Reading a nanobody interface with a Cryobacterium NTF2 family protein

The target was a nuclear transport factor 2 (NTF2) family protein from Cryobacterium. Its binding site brought together helices, strands and loops, mixing aromatic and aliphatic side chains with a few acidic ones.

Target sequence: MSLTTQSRTLPMAIVTYLERSASAKPASARATFTENAVVVDDGKTYTGEAAIAAWLAGSAAEFEYTTTQLRVEKDETATTVVNRVEGNFPGRSVDLNYRFELDADSGLIQALTISI

Starting nanobody sequence: EVQVVESGGGLVQPGGSLRLSCAASGFISFISGGGMGWYRQAPGNQHERVAIINRGGSTEYPDSVKGRFTISRDNAKNTGYLQMNSLKSEDTAVYYCAALSYSRRIRDYWGQGTQVTVSS

On the target, Ser21, Trp55 and Leu56 lay in helices, Asp41, Tyr65, Val85 and Val94 in strands, and Asp42, Phe63, Phe89, Pro90 and Ile116 in loops. Of the nanobody's three binding loops, CDR1 to CDR3, the third made most of the starting contacts. Residues are numbered sequentially along each chain, without an antibody scheme.

All structures and binding effects described here were computed, and none was measured. Each step edited the current lead, the best nanobody so far, and was compared with it.

The first step made the edit Ser103Arg in CDR3, where serine only grazed the target's Asp41, Asp42 and Leu96. This binder was predicted to underperform the current lead by a wide margin. It could not be placed reliably on the target. Arginine might seem a natural partner for two aspartates, but there may have been too little room for it.

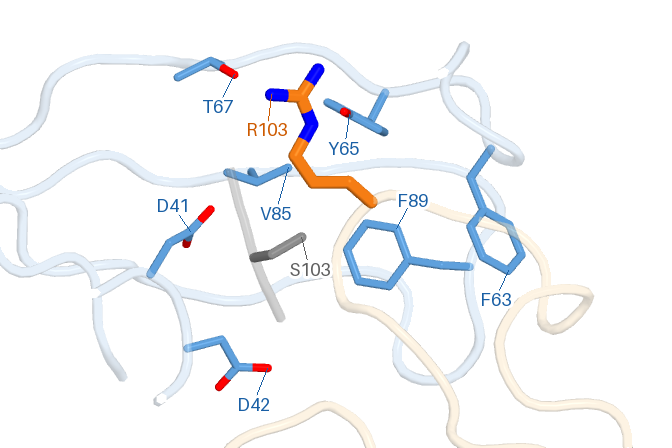
Ser103Arg laid onto the earlier pose, with the old side chain gray, the new one orange and target residues, including Asp41, Asp42 and Tyr65, blue. Throughout, dashed lines are the polar contacts of just the one model drawn; the text counts only contacts that most of the models share.

Arg104Tyr and Ile106Pro came together in CDR3. Arg104 had hydrogen-bonded to the target backbone at Ser21, Trp55 and Leu56, while Ile106 lay against the target's Phe63, Tyr65 and Phe89 and made a backbone hydrogen bond to Tyr65. When the pair was modeled, the complex was greatly destabilized, leaving no trustworthy contacts to read. Tyrosine cannot reproduce arginine's spread of hydrogen bond donors, and proline lacks a backbone NH, so either could have been responsible.

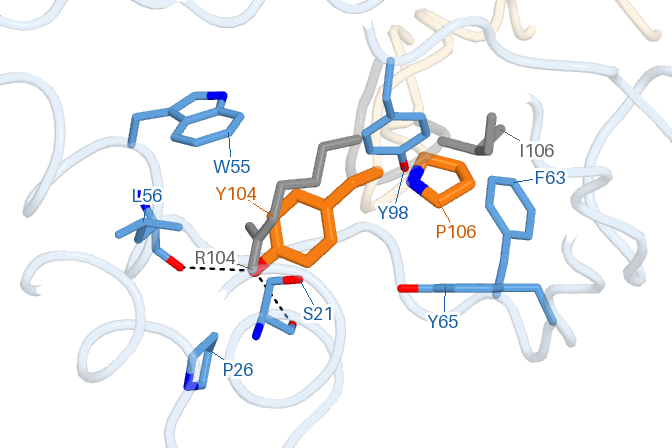
Arg104Tyr and Ile106Pro with the target's Ser21, Trp55, Leu56, Phe63 and Tyr65.

Arg105Trp and Arg107Asn changed the neighboring positions. Arg105 had bonded to the target backbone at Leu56, Ala57 and Ser59, whereas Arg107 just brushed the target's Glu62 and Phe63. With both introduced, predicted binding declined steeply, and the binder's position became uncertain. Removing positive charge near an acidic part of the site was one plausible cost, and losing the bonds from Arg105 another.

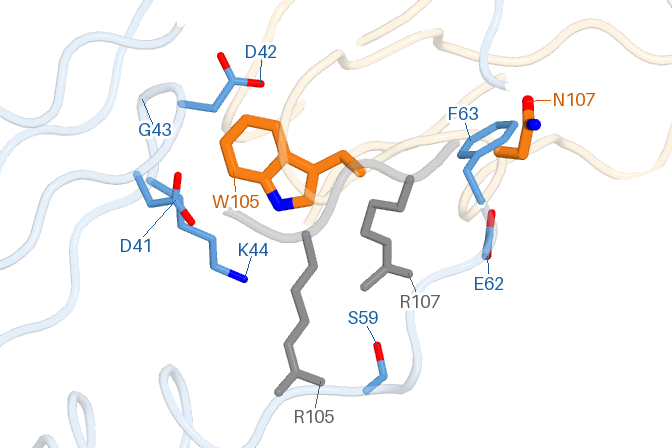
Arg105Trp and Arg107Asn overlaid on the earlier pose, with the target's Asp42, Ser59, Glu62 and Phe63.

Ser103His returned to the serine beside the target's Asp41, Asp42 and Leu96. The histidine variant was predicted to fall far short of the current lead, and no dependable complex emerged. Two chemically different, larger residues had now fared alike, which suggested that size mattered here.

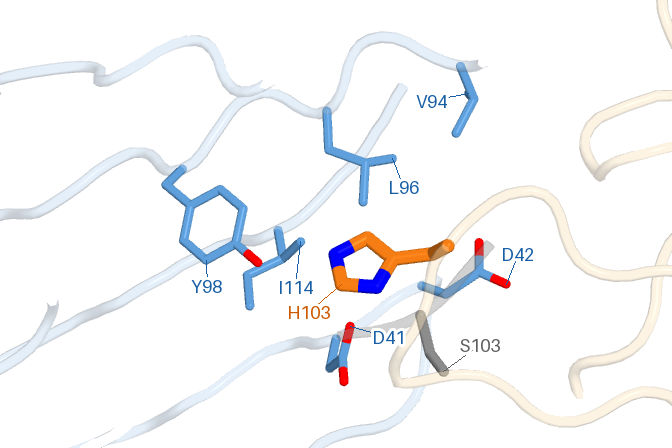
Ser103His overlaid on the earlier pose, with the target's Asp41, Asp42, Leu96 and Tyr98.

Tyr102Arg replaced a CDR3 residue whose ring rested on the target's Phe89, Val94 and Ile116 and whose backbone bonded to Asp42. When it was modeled, the complex was strongly destabilized. Its geometry was unresolved, but a charged, flexible side chain was probably a poor substitute for a ring on this hydrophobic surface.

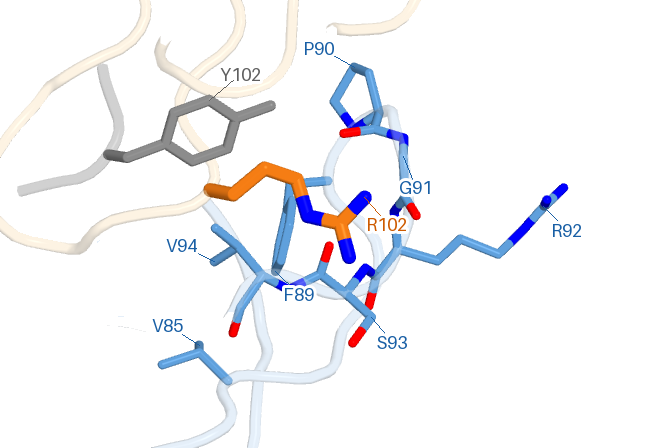
Tyr102Arg overlaid on the earlier pose, with the target's Phe89, Pro90, Arg92 and Val94.

The next step combined Ile52Leu in CDR2 with Leu100Gly in CDR3. Both original residues touched the target's Pro90, and Leu100 also met its Phe63 and Phe89. Computed binding declined sharply, with no clear placement for the nanobody. Glycine removes the whole side chain and loosens the backbone, making it the likelier cause, although the edits were not separated.

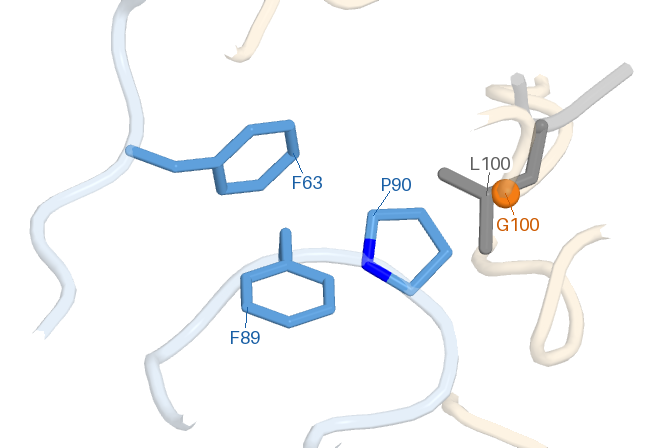
Leu100Gly with the target's Phe63, Phe89 and Pro90.

Ser101Glu was paired with Arg104Tyr. In CDR3, Ser101 had hydrogen-bonded to the target's Asp42, and Arg104 had lain along its Trp55 and Leu56. This binder was predicted to underperform the current lead badly. Its contacts could not be assigned, but glutamate beside an aspartate would be expected to bring repulsion, on top of any cost of losing the arginine.

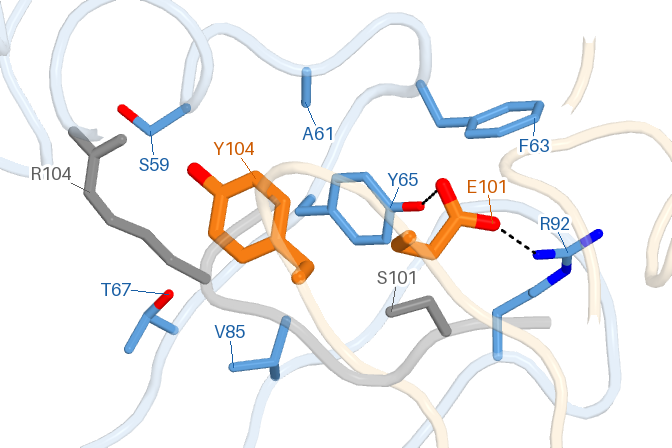
Ser101Glu and Arg104Tyr with the target's Ser59, Phe63, Tyr65 and Arg92.

Tyr102Pro then accompanied Arg104Tyr. The original residues had used their backbones to bond to the target's Asp42 and Asp41, respectively. The modeled complex was severely destabilized and had no well-defined arrangement. Proline may have distorted this stretch of CDR3 as well as removing a ring, though its share of the loss was unknown.

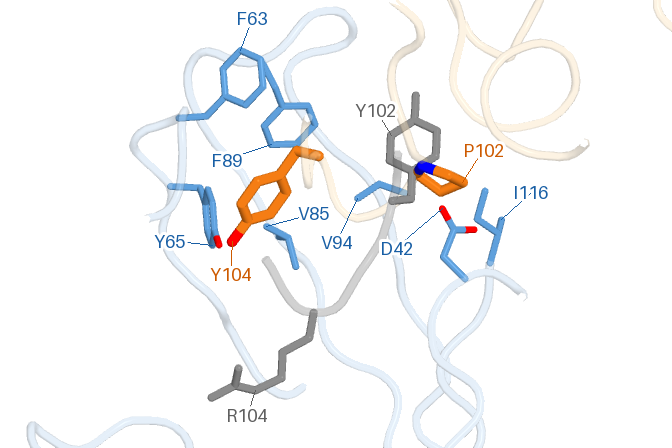
Tyr102Pro and Arg104Tyr overlaid on the earlier pose, with the target's Asp42, Phe89, Val94 and Ile116.

Leu100Phe and Arg104His altered the leucine on the target's Phe63, Phe89 and Pro90 and the arginine reaching its helices. Predicted binding held about steady, so the starting design remained the current lead. Phe100 kept contact with Phe63 and Pro90, while His104 gave up the arginine's hydrogen bonds and settled against the target's Trp55, Tyr98 and Ile114. The binder's Tyr102 and Ile106 gained bonds to the target backbone at Pro90 and Ala61, so gains and losses may have canceled.

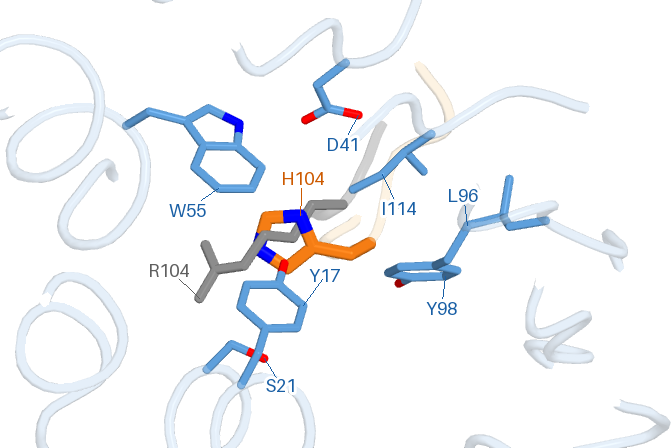
Arg104His with the target's Ser21, Asp41, Trp55, Tyr98 and Ile114.

Asn54Gln in CDR2 came with Ile106Met in CDR3. Asn54 had only skimmed the target's Gly91, whereas Ile106 sat among its Phe63, Tyr65 and Phe89. The variant was predicted to underperform the current lead, and how it sat was unclear. Methionine is hydrophobic but more flexible than isoleucine and may have fitted less snugly, though Gln54 could also have contributed.

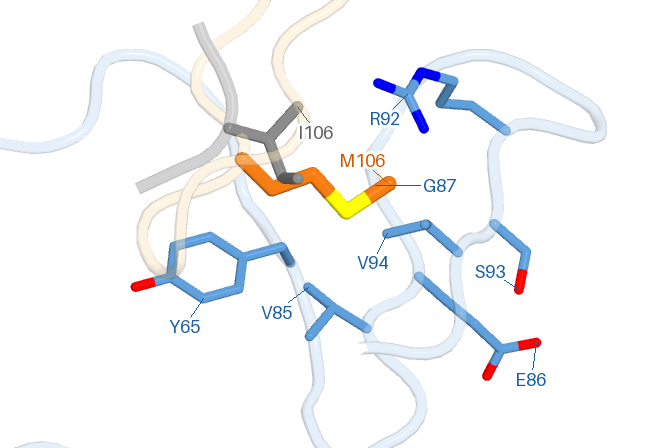
Ile106Met with the target's Tyr65, Val85, Arg92 and Val94.

Tyr102Asn and Ser103Tyr effectively moved a tyrosine one place along CDR3, from the position on the target's Phe89, Val94 and Ile116 to the one beside Asp41 and Asp42. When they were modeled, the complex was greatly destabilized, with no reliable structure. The pair probably stripped a ring from a surface that suited it and added one where space was short.

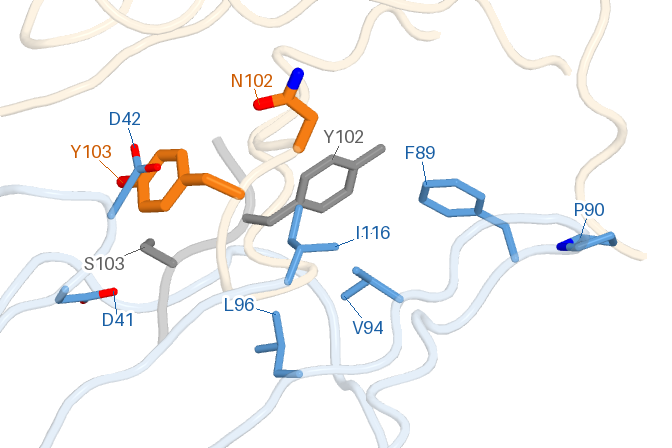
Tyr102Asn and Ser103Tyr with the target's Asp41, Asp42, Phe89, Val94 and Ile116.

Arg55Met and Ile106Arg changed a CDR2 residue touching the target's Ile116 and the isoleucine in its aromatic cluster. Predicted binding declined heavily, and the new contacts were uncertain. Burying a charge among the target's Phe63, Tyr65 and Phe89 was a likely penalty, but the effect of Met55 was not isolated.

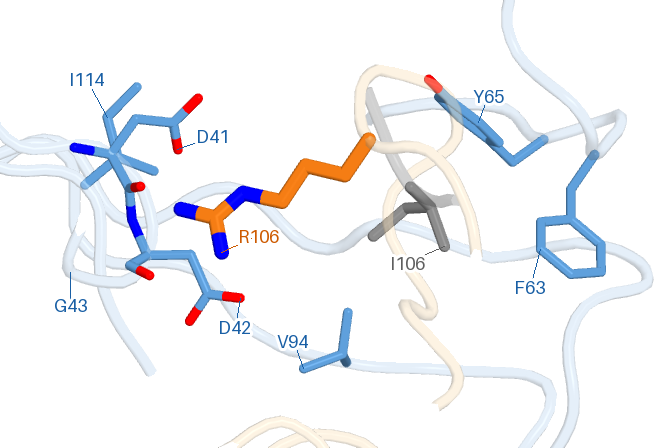
Ile106Arg overlaid on the earlier pose, with the target's Asp41, Asp42, Phe63 and Tyr65.

Arg104Trp and Ile106Tyr put large rings at the CDR3 positions that met the target's helices and aromatic cluster, respectively. This binder was predicted to trail the current lead by a long way and found no convincing fit. An aromatic surface does not necessarily welcome more rings, and crowding or lost hydrogen bonds could have explained the result.

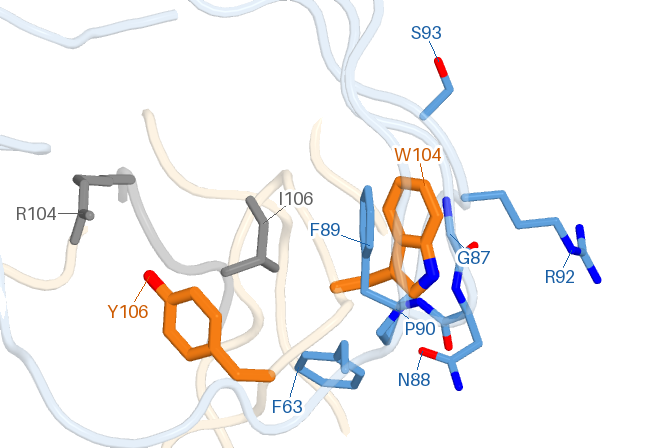
Arg104Trp and Ile106Tyr overlaid on the earlier pose, with the target's Phe63, Phe89 and Pro90.

Leu100Phe was then made alone, again replacing the leucine on the target's Phe63, Phe89 and Pro90. The modeled complex was stabilized, and this variant became the current lead. Phe100 lay against Phe63 and Pro90, where a flat ring may have fitted well. In CDR1, Ile28 and Ser29 gained hydrogen bonds to the target's Asp42, while Arg105 in CDR3 lost its bond to the target's Leu56, so the benefit may have been partly indirect. The comparison also suggested that Arg104His had earlier offset this gain.

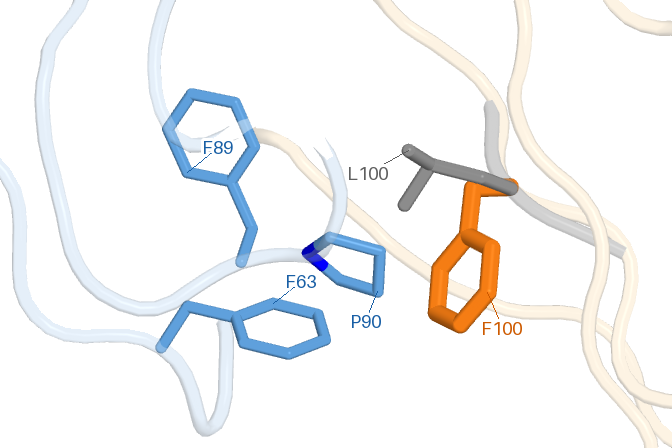
Leu100Phe with the target's Phe63, Phe89 and Pro90.

Gly33Ser and Ile106Leu followed. Gly33 in CDR1 had no consistent target contact, while Ile106 now touched the target's Val85 as well as the aromatic cluster. With these introduced, predicted binding declined, and neither was kept. Ser33 made no lasting contact either. Leu106 retained the aromatic contacts but lost Val85 and the backbone bond to Tyr65, and the binder's Ile28 lost its hold on the target's Asp42 and Gly43. Either leucine's different branching or a shift in CDR1 could have been the cause.

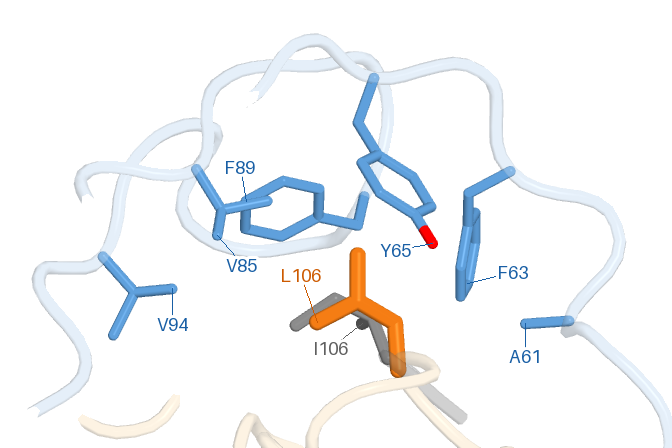
Ile106Leu with the target's Phe63, Tyr65, Val85 and Phe89.

Arg55Val was combined with Ser103Gly. In the current lead, Arg55 no longer touched the target consistently, and Ser103 still grazed its Asp41, Asp42 and Leu96. This binder was predicted to outbind the current lead, and both edits were carried forward. Val55 made no regular contact, while Gly103 added light contacts with the target's Tyr98 and Ile114. The binder's Ser29 reached the target's Ile116, although Tyr102 and Arg104 each lost a bond to the target backbone. Glycine may have eased a tight fit, but the contacts did not clearly explain the gain, and neither edit was tested alone.

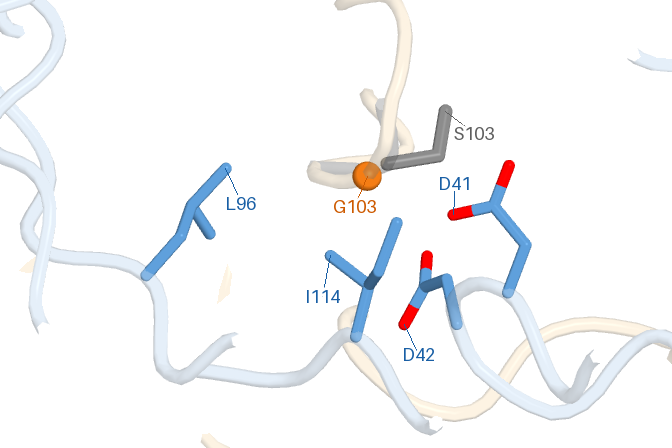
Ser103Gly with the target's Asp41, Asp42, Leu96 and Ile114.

Ile28Thr in CDR1 came with Phe100Leu in CDR3. Ile28 had rested on the target's Asp42 and Gly43, sharing a backbone hydrogen bond with Asp42, and Phe100 had covered its Phe63 and Pro90. When the pair was modeled, the complex was stabilized, and the variant became the current lead. Thr28 kept the bond to Asp42 and added one to the Gly43 backbone, while Leu100 touched the same residues as phenylalanine had. A hydroxyl plausibly suited this polar loop, though the gain belonged to the pair.

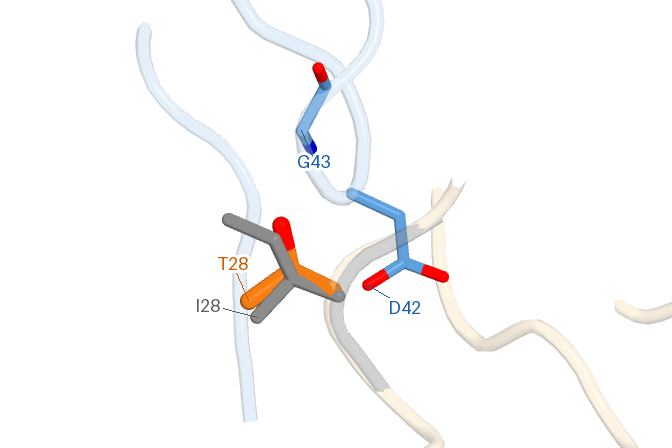
Ile28Thr with the target's Asp42 and Gly43.

Ser29Thr and Gly103Ser changed the CDR1 serine bonded to the target's Asp42 and the CDR3 glycine near its Leu96, Tyr98 and Ile114. Predicted binding declined, and the current lead stayed. Thr29 only brushed Asp42 and Ile116 on the target, neighboring Thr28 lost its hydrogen bonds, and Ser103 no longer reached Tyr98 or Ile114. A salt bridge formed between the binder's Glu60 and the target's Arg92 but did not compensate. Added bulk at either edited position may have displaced CDR1.

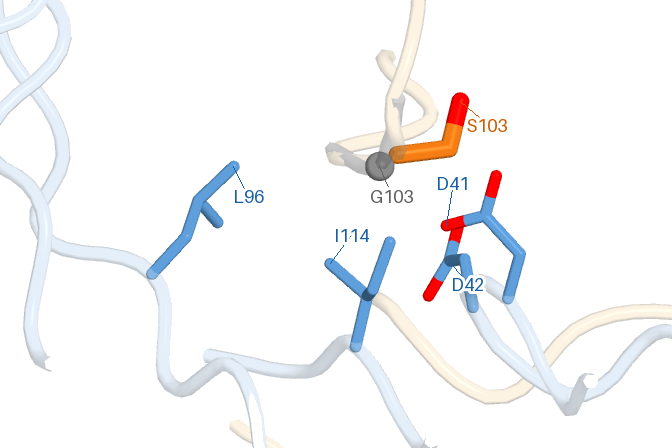
Gly103Ser with the target's Asp41, Asp42, Leu96 and Ile114.

The best design overall carried Ile28Thr, Arg55Val and Ser103Gly, with position 100 back at leucine. It was predicted to bind far better than the start, and its interface was modeled with confidence.

Final nanobody sequence: EVQVVESGGGLVQPGGSLRLSCAASGFTSFISGGGMGWYRQAPGNQHERVAIINVGGSTEYPDSVKGRFTISRDNAKNTGYLQMNSLKSEDTAVYYCAALSYGRRIRDYWGQGTQVTVSS

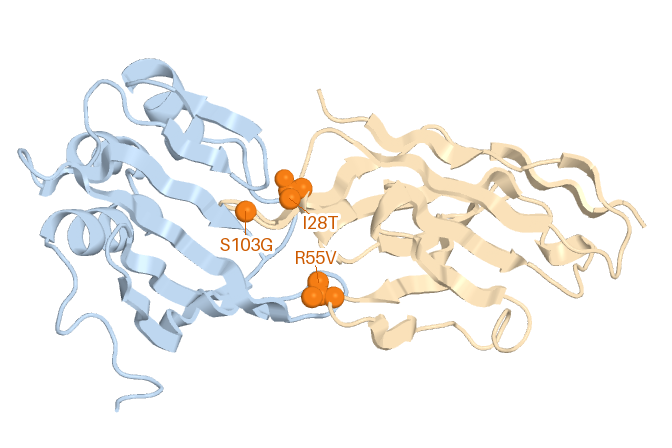
The whole final complex, with the target pale blue, the binder pale orange and side chains that differ from the start as orange spheres.

Against this target, the predictions favored an interface carried by CDR3. Its hydrophobic part had leucine or phenylalanine at 100 against the target's Phe63 and Pro90, tyrosine at 102 on Val94 and Ile116, and isoleucine at 106 among Phe63, Tyr65, Val85 and Phe89. Its polar part had arginines at 104 and 105 bonding to the target backbone, and small hydroxyl residues at 101 and at CDR1 positions 28 and 29 around the target's Asp42. Position 103 was best kept tiny, with glycine in the top design.

The predictions argued most directly against bulk at binder position 103 and arginine at 102. With less certainty, because those edits came in pairs, they also disfavored glycine at 100, an acid at 101, proline at 102 or 106, large rings at 104 or 105, threonine at 29, and even conservative replacements for Ile106.